The target is a DUF1871 domain-containing protein from Paenibacillus.

Target sequence: MDKNLNEIKEIINEWNPIKIEPLLDDEYTVEVQLINDYLQKHEDITFSDLGEKINDIFDNKFKGYFIKTEESFYIAKKILKTK

Starting nanobody, numbered sequentially rather than by an antibody scheme: QVQLVQSGGGLVQAGGSLRLSCAASVRISSLYTMGWYRQAPGKQRELVADISRRGSTHYADSGKGRFTISRDNAKNTVYLQMNRLKPEDTAVYYCHAFPADPDLEDAWGQGTQVTVSS

A model of the two together, with the target as the first chain:
Amino acid sequence: MDKNLNEIKEIINEWNPIKIEPLLDDEYTVEVQLINDYLQKHEDITFSDLGEKINDIFDNKFKGYFIKTEESFYIAKKILKTK
Amino acid sequence: QVQLVQSGGGLVQAGGSLRLSCAASVRISSLYTMGWYRQAPGKQRELVADISRRGSTHYADSGKGRFTISRDNAKNTVYLQMNRLKPEDTAVYYCHAFPADPDLEDAWGQGTQVTVSS
């Protein structure tokens, strides 16, 4: 079990930016994996860099249902503080 | 709690340059991600740029290619160099500190007005 991946999943599921109800535990699995992959390739990033990447990931998957905002910067801060 | 004191704003003609400064009350090297936000009248505060603890930078599209964030750890100061200023850059600019320590909260500077006339 990858502890970093599970921590990212918990943060993303709690955020639930698409407002899916009921939210299945694995609903955002692809997005969580993409976020983790980005973190592993970029050892020194800011929360705004990560937040923009999160926005791009969700916009690409959920175009029409996701609006890019600075909410993702808060989410990125949470992800970066878990390390 | 870190205190951030800003300077360097003012009135400038379009096409001109300004350098904003933000001095911290405590050592910021390796402890804080530093950044600059701005808020124009009637708009929400938005990120302009940030710089990681190890020096990596990221820029919002609005200032990319024109703005440069930097830090001088010896002077405990972060800078925003703004070139080729446009009237739409007019805003109050805020320095921001994001601590690595999860028990600490973000800190904000007092704000510095930048006004760009055409």

Every structure and verdict on binding here comes from computation, not experiment.

## Glycine 55, proline 99 and aspartate 106

Should I expect mutating the binder's glycine 55 to aspartate, proline 99 to leucine and aspartate 106 to threonine to change binding? Gly55 grazes target Asp44, Pro99 grazes target Lys81, and Asp106 forms a salt bridge with target Lys77.

Yes, much for the worse, the prediction says, and no reliable pose emerges. Losing the salt bridge or placing an acid beside Asp44 could each contribute.

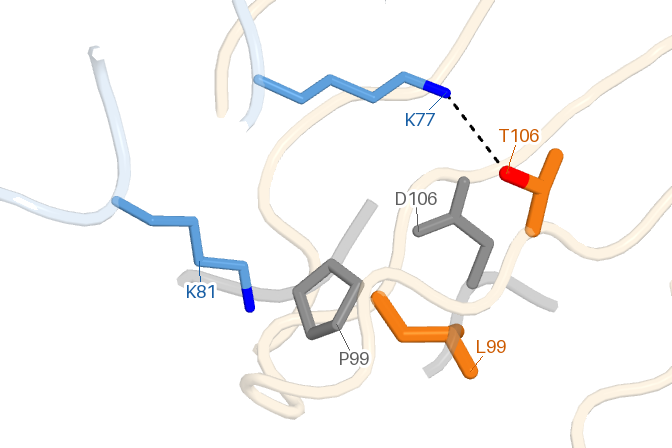
Aspartate 106 to threonine and proline 99 to leucine by target Lys77 and Lys81, with old side chains gray, new ones orange and target residues blue. In every panel, a dashed line is a polar contact in that particular model; only those that persist from model to model count as bonds in the text.

## Aspartate 50

Is binding preserved, improved or reduced by aspartate 50 to glutamate? Asp50, in CDR2, hydrogen-bonds to target Thr46 and Ser48.

Predicted binding is sharply reduced, with no dependable placement. The charge is unchanged, so the longer side chain probably overshoots those partners.

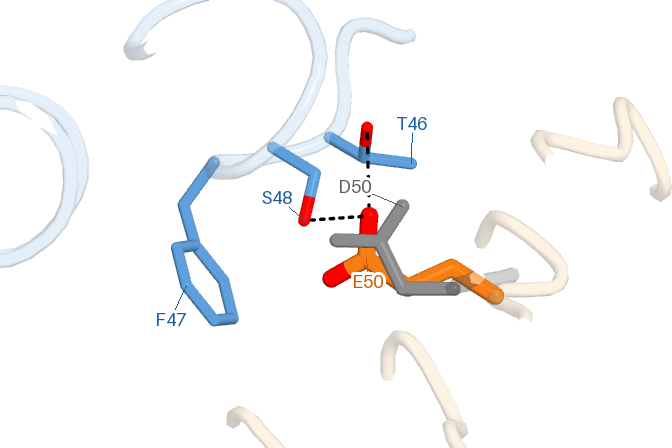
Aspartate 50 to glutamate beside target Thr46, Phe47 and Ser48.

## Positions 33, 58, 101 and 102

Could you say whether threonine 33 to serine, histidine 58 to tyrosine, aspartate 101 to serine and proline 102 to aspartate are favourable together? Thr33 rests on target Thr46 and Phe47, His58 hydrogen-bonds to target Ser48 and Glu52, and the others brush target Lys81.

They are predicted to be unfavourable. Asp102 gains a salt bridge to Lys81, but Ser33 loses steady contact, Tyr58 packs without hydrogen bonds, and the binder's Leu47 lets go of target Phe47, Glu70 and Phe73. Those losses seem to outweigh the gain.

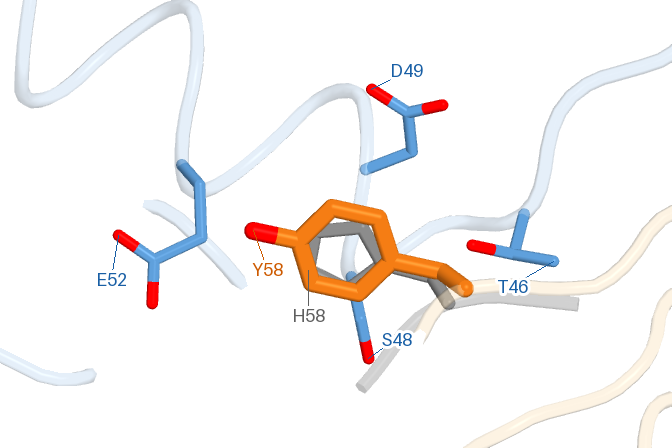
Histidine 58 to tyrosine among target Thr46, Ser48, Asp49 and Glu52.

## Aspartate 50 again

Does aspartate 50 to phenylalanine give the target a stronger partner than the current lead, still the starting design? Asp50 bonds to target Thr46 and Ser48.

No, a far weaker one is predicted, with no trustworthy pose. The ring cannot replace those hydrogen bonds and may be too bulky.

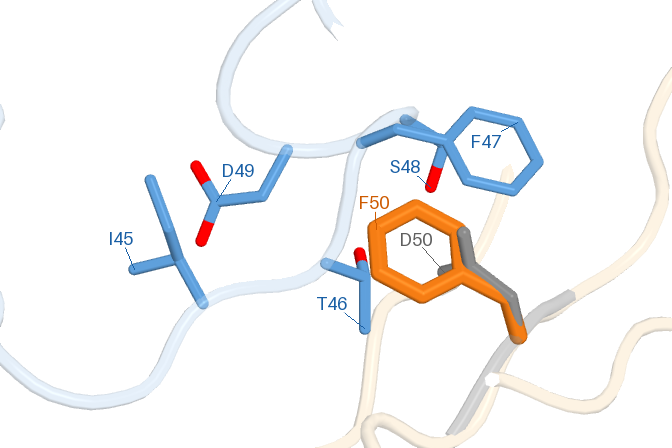
Aspartate 50 to phenylalanine, overlaid on the earlier pose beside target Ile45 through Asp49.

## Phenylalanine 98

Will phenylalanine 98 to leucine leave binding intact? Phe98, in CDR3, lies against target Phe47, Lys77 and Lys81.

Expected binding worsens, and the pose becomes uncertain. A flat ring probably covers Phe47 and the lysines' carbon chains better than leucine does.

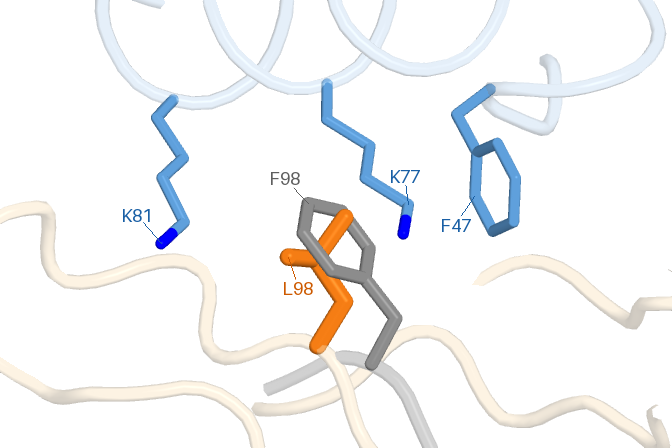
Phenylalanine 98 to leucine near target Phe47, Lys77 and Lys81.

## Tyrosine 59

What happens to binding after tyrosine 59 to glycine? Tyr59 only skims target Glu52.

It falls in the model. Gly59 still skims Glu52, while the binder's Thr33 leaves target Thr46. Local contacts explain little; glycine may loosen the strand carrying His58.

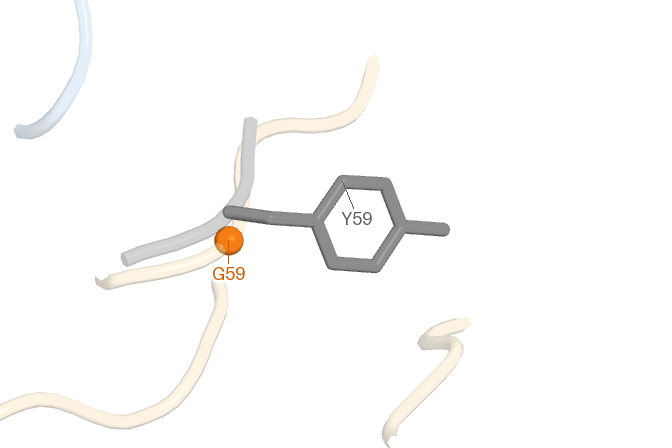
Tyrosine 59 to glycine, with no target residue close enough to draw.

## Positions 52, 58, 59 and 104

Is it favourable to combine serine 52 to glycine, histidine 58 to proline, tyrosine 59 to proline and leucine 104 to glutamate? Ser52 hydrogen-bonds to target Asp44 and His58 to target Ser48 and Glu52. Tyr59 skims Glu52, and Leu104's backbone bonds to target Lys81.

No, the prediction is unfavourable. Glu104 keeps the backbone bond, but Gly52 and Pro58 make only glancing contact and Pro59 none that lasts. The binder's Glu46 also nears the like-charged target Glu70. New bonds elsewhere in CDR2 apparently cannot compensate.

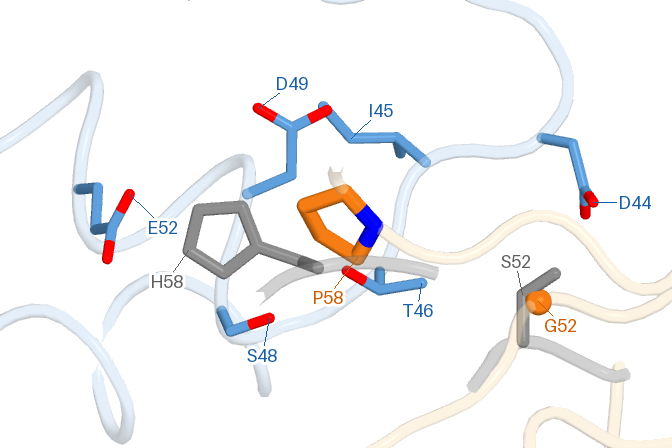
Histidine 58 to proline and serine 52 to glycine near target Asp44, Thr46, Ser48 and Glu52.

## Threonine 33

Could you check whether threonine 33 to glycine makes a stronger partner? Thr33, in CDR1, sits against target Thr46 and Phe47.

Yes, a stronger one is predicted, and this mutant becomes the current lead. Gly33 makes no steady contact, but the binder's Ser52 and His58 now pack against Thr46 and its His96 hydrogen-bonds to target Lys77, although Leu104 loses its backbone bond. Removing the side chain may let neighbours settle closer.

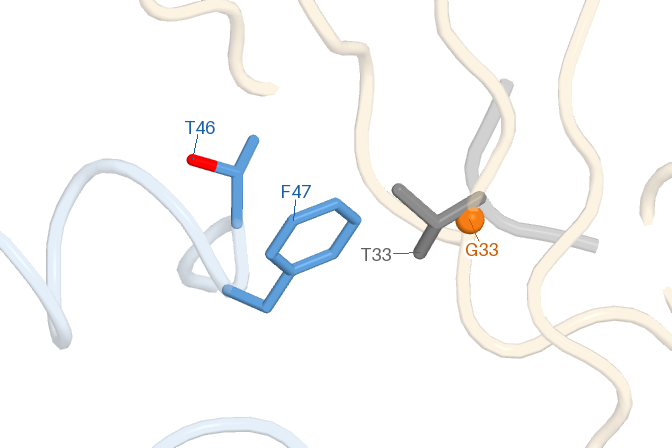
Threonine 33 to glycine beside target Thr46 and Phe47.

## Positions 52, 98 and 102

Should I expect serine 52 to proline, phenylalanine 98 to leucine and proline 102 to leucine to alter binding? Ser52 bonds to target Asp44, Phe98 contacts target Phe47, Lys77, Leu80 and Lys81, and Pro102 brushes Lys81.

Yes, predicted binding is far worse, with no settled pose. Leu98 has already fared poorly alone, and proline lacks serine's hydroxyl.

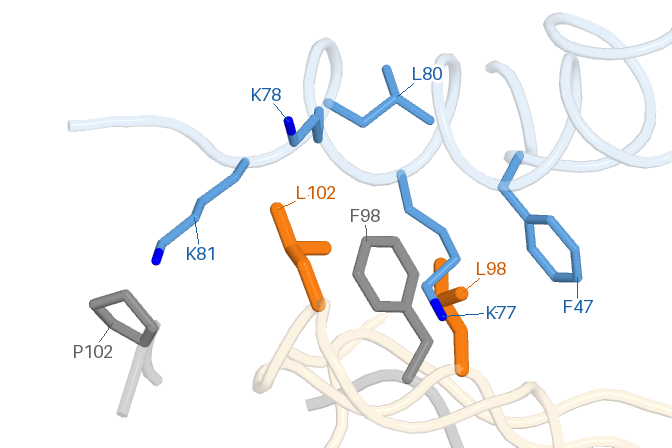
Phenylalanine 98 to leucine and proline 102 to leucine near target Phe47, Lys77, Leu80 and Lys81.

## Positions 54, 55 and 106

Is binding preserved after arginine 54 to lysine, glycine 55 to arginine and aspartate 106 to glycine? Arg54 pairs with target Glu43 and packs against target Asp44, which Gly55 grazes. Asp106 pairs with target Lys77.

It is greatly reduced in the model. Both salt bridges disappear, probably a major cost, and Arg55 merely grazes Asp44. The binder's Leu47 and His96 also lose contact with target Phe73 and Phe47, respectively.

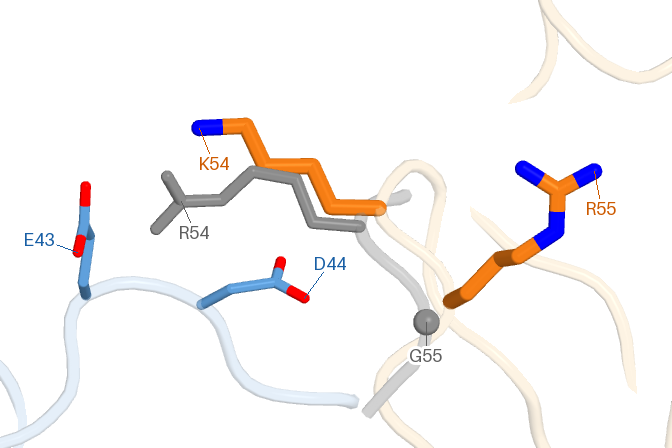
Arginine 54 to lysine and glycine 55 to arginine by target Glu43 and Asp44.

## Positions 52, 55, 96 and 104

Would serine 52 to aspartate, glycine 55 to alanine, histidine 96 to isoleucine and leucine 104 to methionine be favourable? Ser52 bonds to target Asp44, His96 engages target Phe47 and Lys77, and the others make only marginal contact.

No, they are predicted to be highly unfavourable, and no credible pose results. Asp52 might repel Asp44, and isoleucine cannot make histidine's hydrogen bond to Lys77.

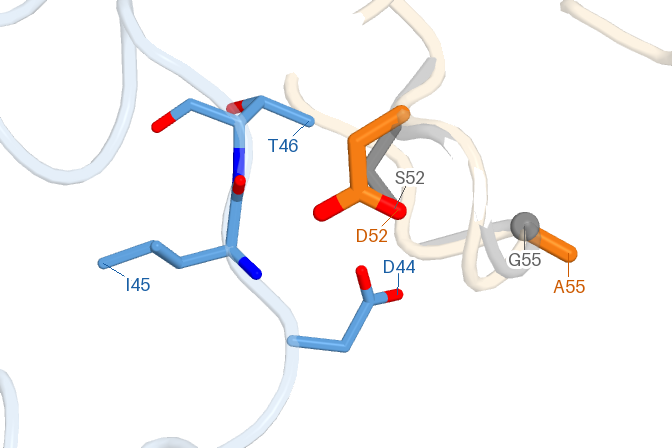
Serine 52 to aspartate and glycine 55 to alanine, overlaid on the earlier pose by target Asp44, Ile45 and Thr46.

## Positions 50, 54, 58 and 96

Do aspartate 50 to threonine, arginine 54 to phenylalanine, histidine 58 to phenylalanine and histidine 96 to aspartate make a stronger partner? In order, the old residues bond to target Thr46 and Ser48, Glu43, Ser48 and Glu52, and Lys77.

No, the modelled partner is far weaker and cannot be placed reliably. So many polar contacts change that none can be singled out.

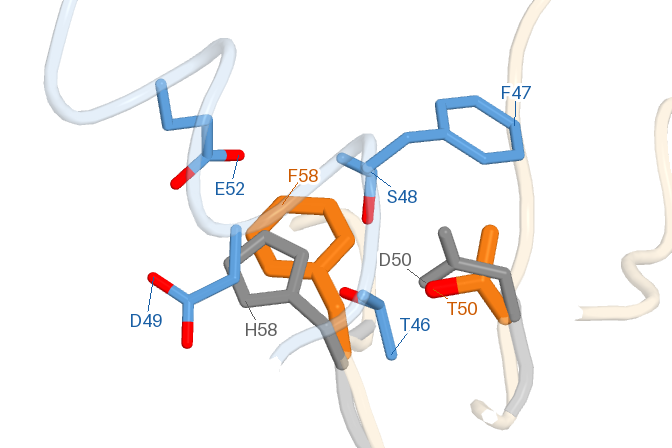
Histidine 58 to phenylalanine and aspartate 50 to threonine, overlaid on the earlier pose near target Thr46, Ser48 and Glu52.

## Positions 32, 54, 55 and 101

Will tyrosine 32 to asparagine, arginine 54 to lysine, glycine 55 to leucine and aspartate 101 to glutamate change binding? Tyr32 leans on target Leu80 and Lys81, and Arg54 pairs with target Glu43. Gly55 grazes target Asp44, and Asp101 grazes Lys81.

Yes, for the better by prediction, giving a new current lead. Lys54 keeps the salt bridge, while Asn32 and Leu55 make little contact. The backbones of Glu101 and Leu104 now bond to Lys81, though His96 loses its bond to target Lys77. Better CDR3 seating may explain the gain, but no mutation is isolated.

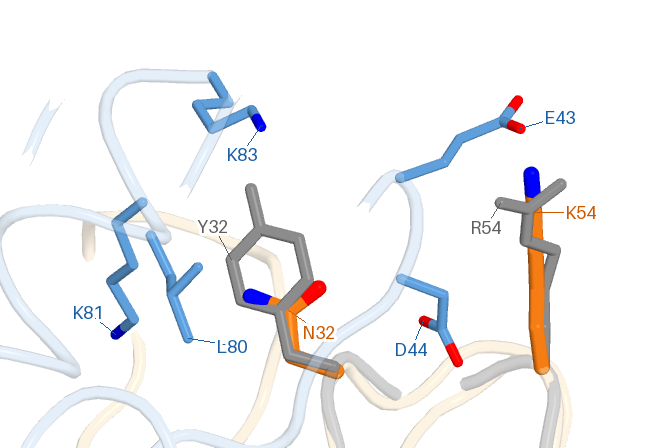
Arginine 54 to lysine and tyrosine 32 to asparagine with target Glu43, Asp44, Leu80 and Lys81.

## Positions 52, 56, 98 and 104

How does binding fare with serine 52 to asparagine, serine 56 to threonine, phenylalanine 98 to leucine and leucine 104 to proline? Both serines bond to target Asp44, Phe98 spans target Phe47, Lys77, Leu80 and Lys81, and Leu104's backbone bonds to Lys81.

Computed binding drops steeply. Asn52 and Thr56 still bond to Asp44, but Leu98 misses Leu80 and Lys81, and Pro104 loses steady contact. New framework contacts with target Glu70 and Phe73, alongside losses at the binder's Leu47, suggest a shifted fit.

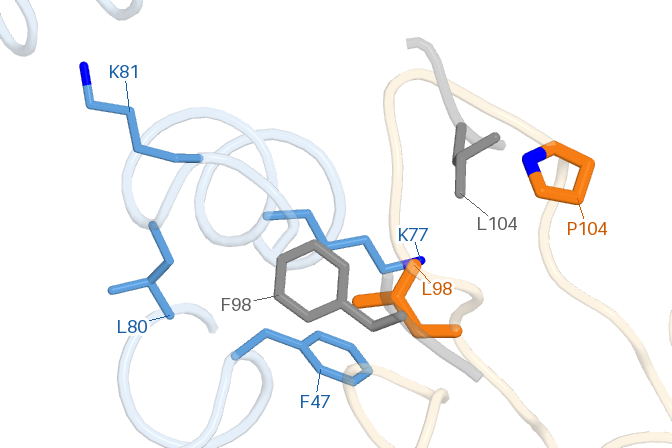
Phenylalanine 98 to leucine and leucine 104 to proline near target Phe47, Lys77, Leu80 and Lys81.

## Positions 58, 98 and 102

Could you say whether histidine 58 to tyrosine, phenylalanine 98 to leucine and proline 102 to aspartate help? His58 bonds to target Ser48 and Glu52, Phe98 reaches from target Phe47 to Lys81, and Pro102 brushes Lys81.

No, they are predicted to hurt badly. Tyr58 again packs without hydrogen bonds, Leu98 covers less, and Asp102 forms no salt bridge. The binder's Leu47 again releases target Phe47, Glu70 and Phe73, so the damage seems to spread.

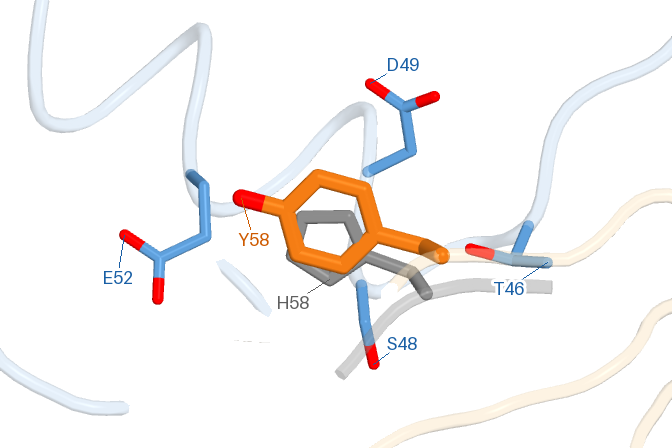
Histidine 58 to tyrosine beside target Thr46, Ser48, Asp49 and Glu52.

## Positions 32, 33 and 55

Do asparagine 32 to glutamine, glycine 33 to threonine and leucine 55 to glycine give a stronger partner than the current lead? Asn32 grazes target Lys81, Gly33 has no steady contact, and Leu55 grazes target Asp44.

Yes, a stronger one is expected, and it becomes the current lead. Gln32 bonds to the backbone of target Ile45, while Thr33 packs against target Thr46 and Phe47 and bonds to Phe47's backbone. Gly55 still grazes Asp44, and the binder's Leu47, Asp50 and Ser56 each give up some contact. Since removing Thr33 helped earlier, its value probably depends on its neighbours.

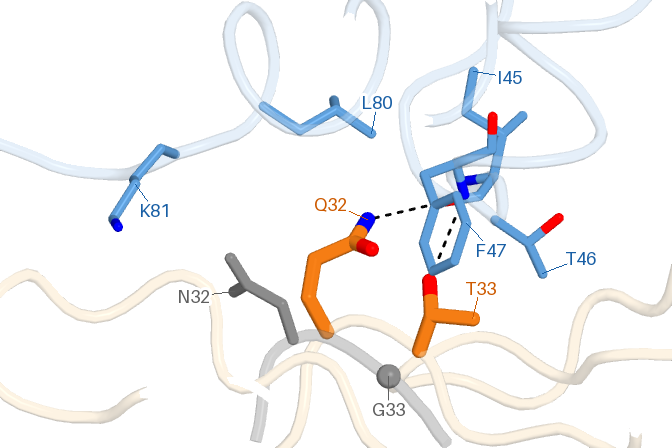
Asparagine 32 to glutamine and glycine 33 to threonine near target Ile45, Thr46 and Phe47.

## Positions 50, 56 and 106

Should I expect aspartate 50 to glutamine, serine 56 to asparagine and aspartate 106 to tryptophan to leave binding intact? Asp50 bonds to target Thr46 and Ser48, Ser56 to target Asp44, and Asp106 to target Lys77.

No, predicted binding is far worse, with no convincing pose. Glutamine may be too long, like glutamate before it, and tryptophan cannot form the salt bridge.

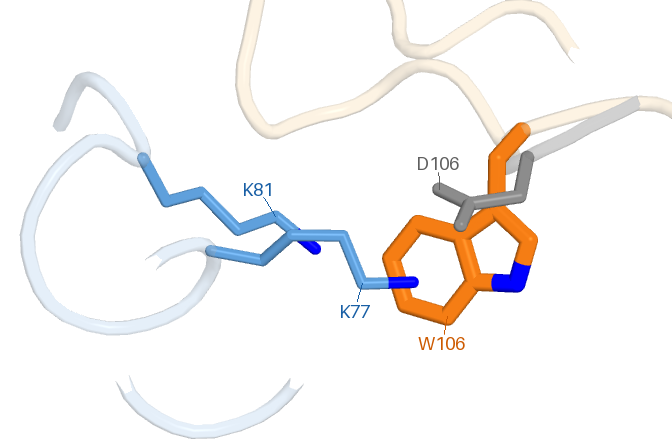
Aspartate 106 to tryptophan, overlaid on the earlier pose by target Lys77 and Lys81.

## What does this target want?

The best design carries tyrosine 32 to glutamine, arginine 54 to lysine and aspartate 101 to glutamate. It is predicted to bind far better than the start, with a confidently modelled interface.

Final sequence: QVQLVQSGGGLVQAGGSLRLSCAASVRISSLQTMGWYRQAPGKQRELVADISRKGSTHYADSGKGRFTISRDNAKNTVYLQMNRLKPEDTAVYYCHAFPAEPDLEDAWGQGTQVTVSS

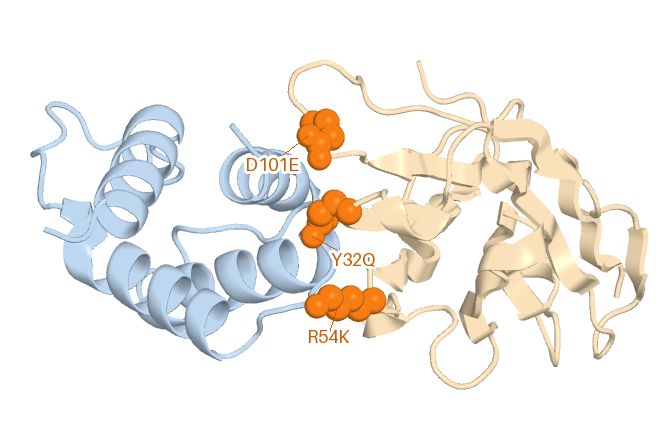
The final complex, with the target pale blue, the binder pale orange and side chains that differ from the start as orange spheres.

Against target Asp44 through Ser48, the predictions favour precisely sized hydrogen-bonding groups on the binder: Gln32, Asp50, Ser52, Ser56 and His58, supported by Thr33 and Lys54. Around target Phe47, they favour the rings of Phe98 and His96, with framework Leu47 against target Phe73 nearby. In CDR3, Asp106 supplies the charge for target Lys77, while Ala100 and Glu101 bond to target Thr82.

The predictions most clearly disfavour a larger residue at binder position 50, leucine at 98 and glycine at 59. Every mutant replacing Ser52, His58 or Asp106 also fares worse, though always with other mutations present.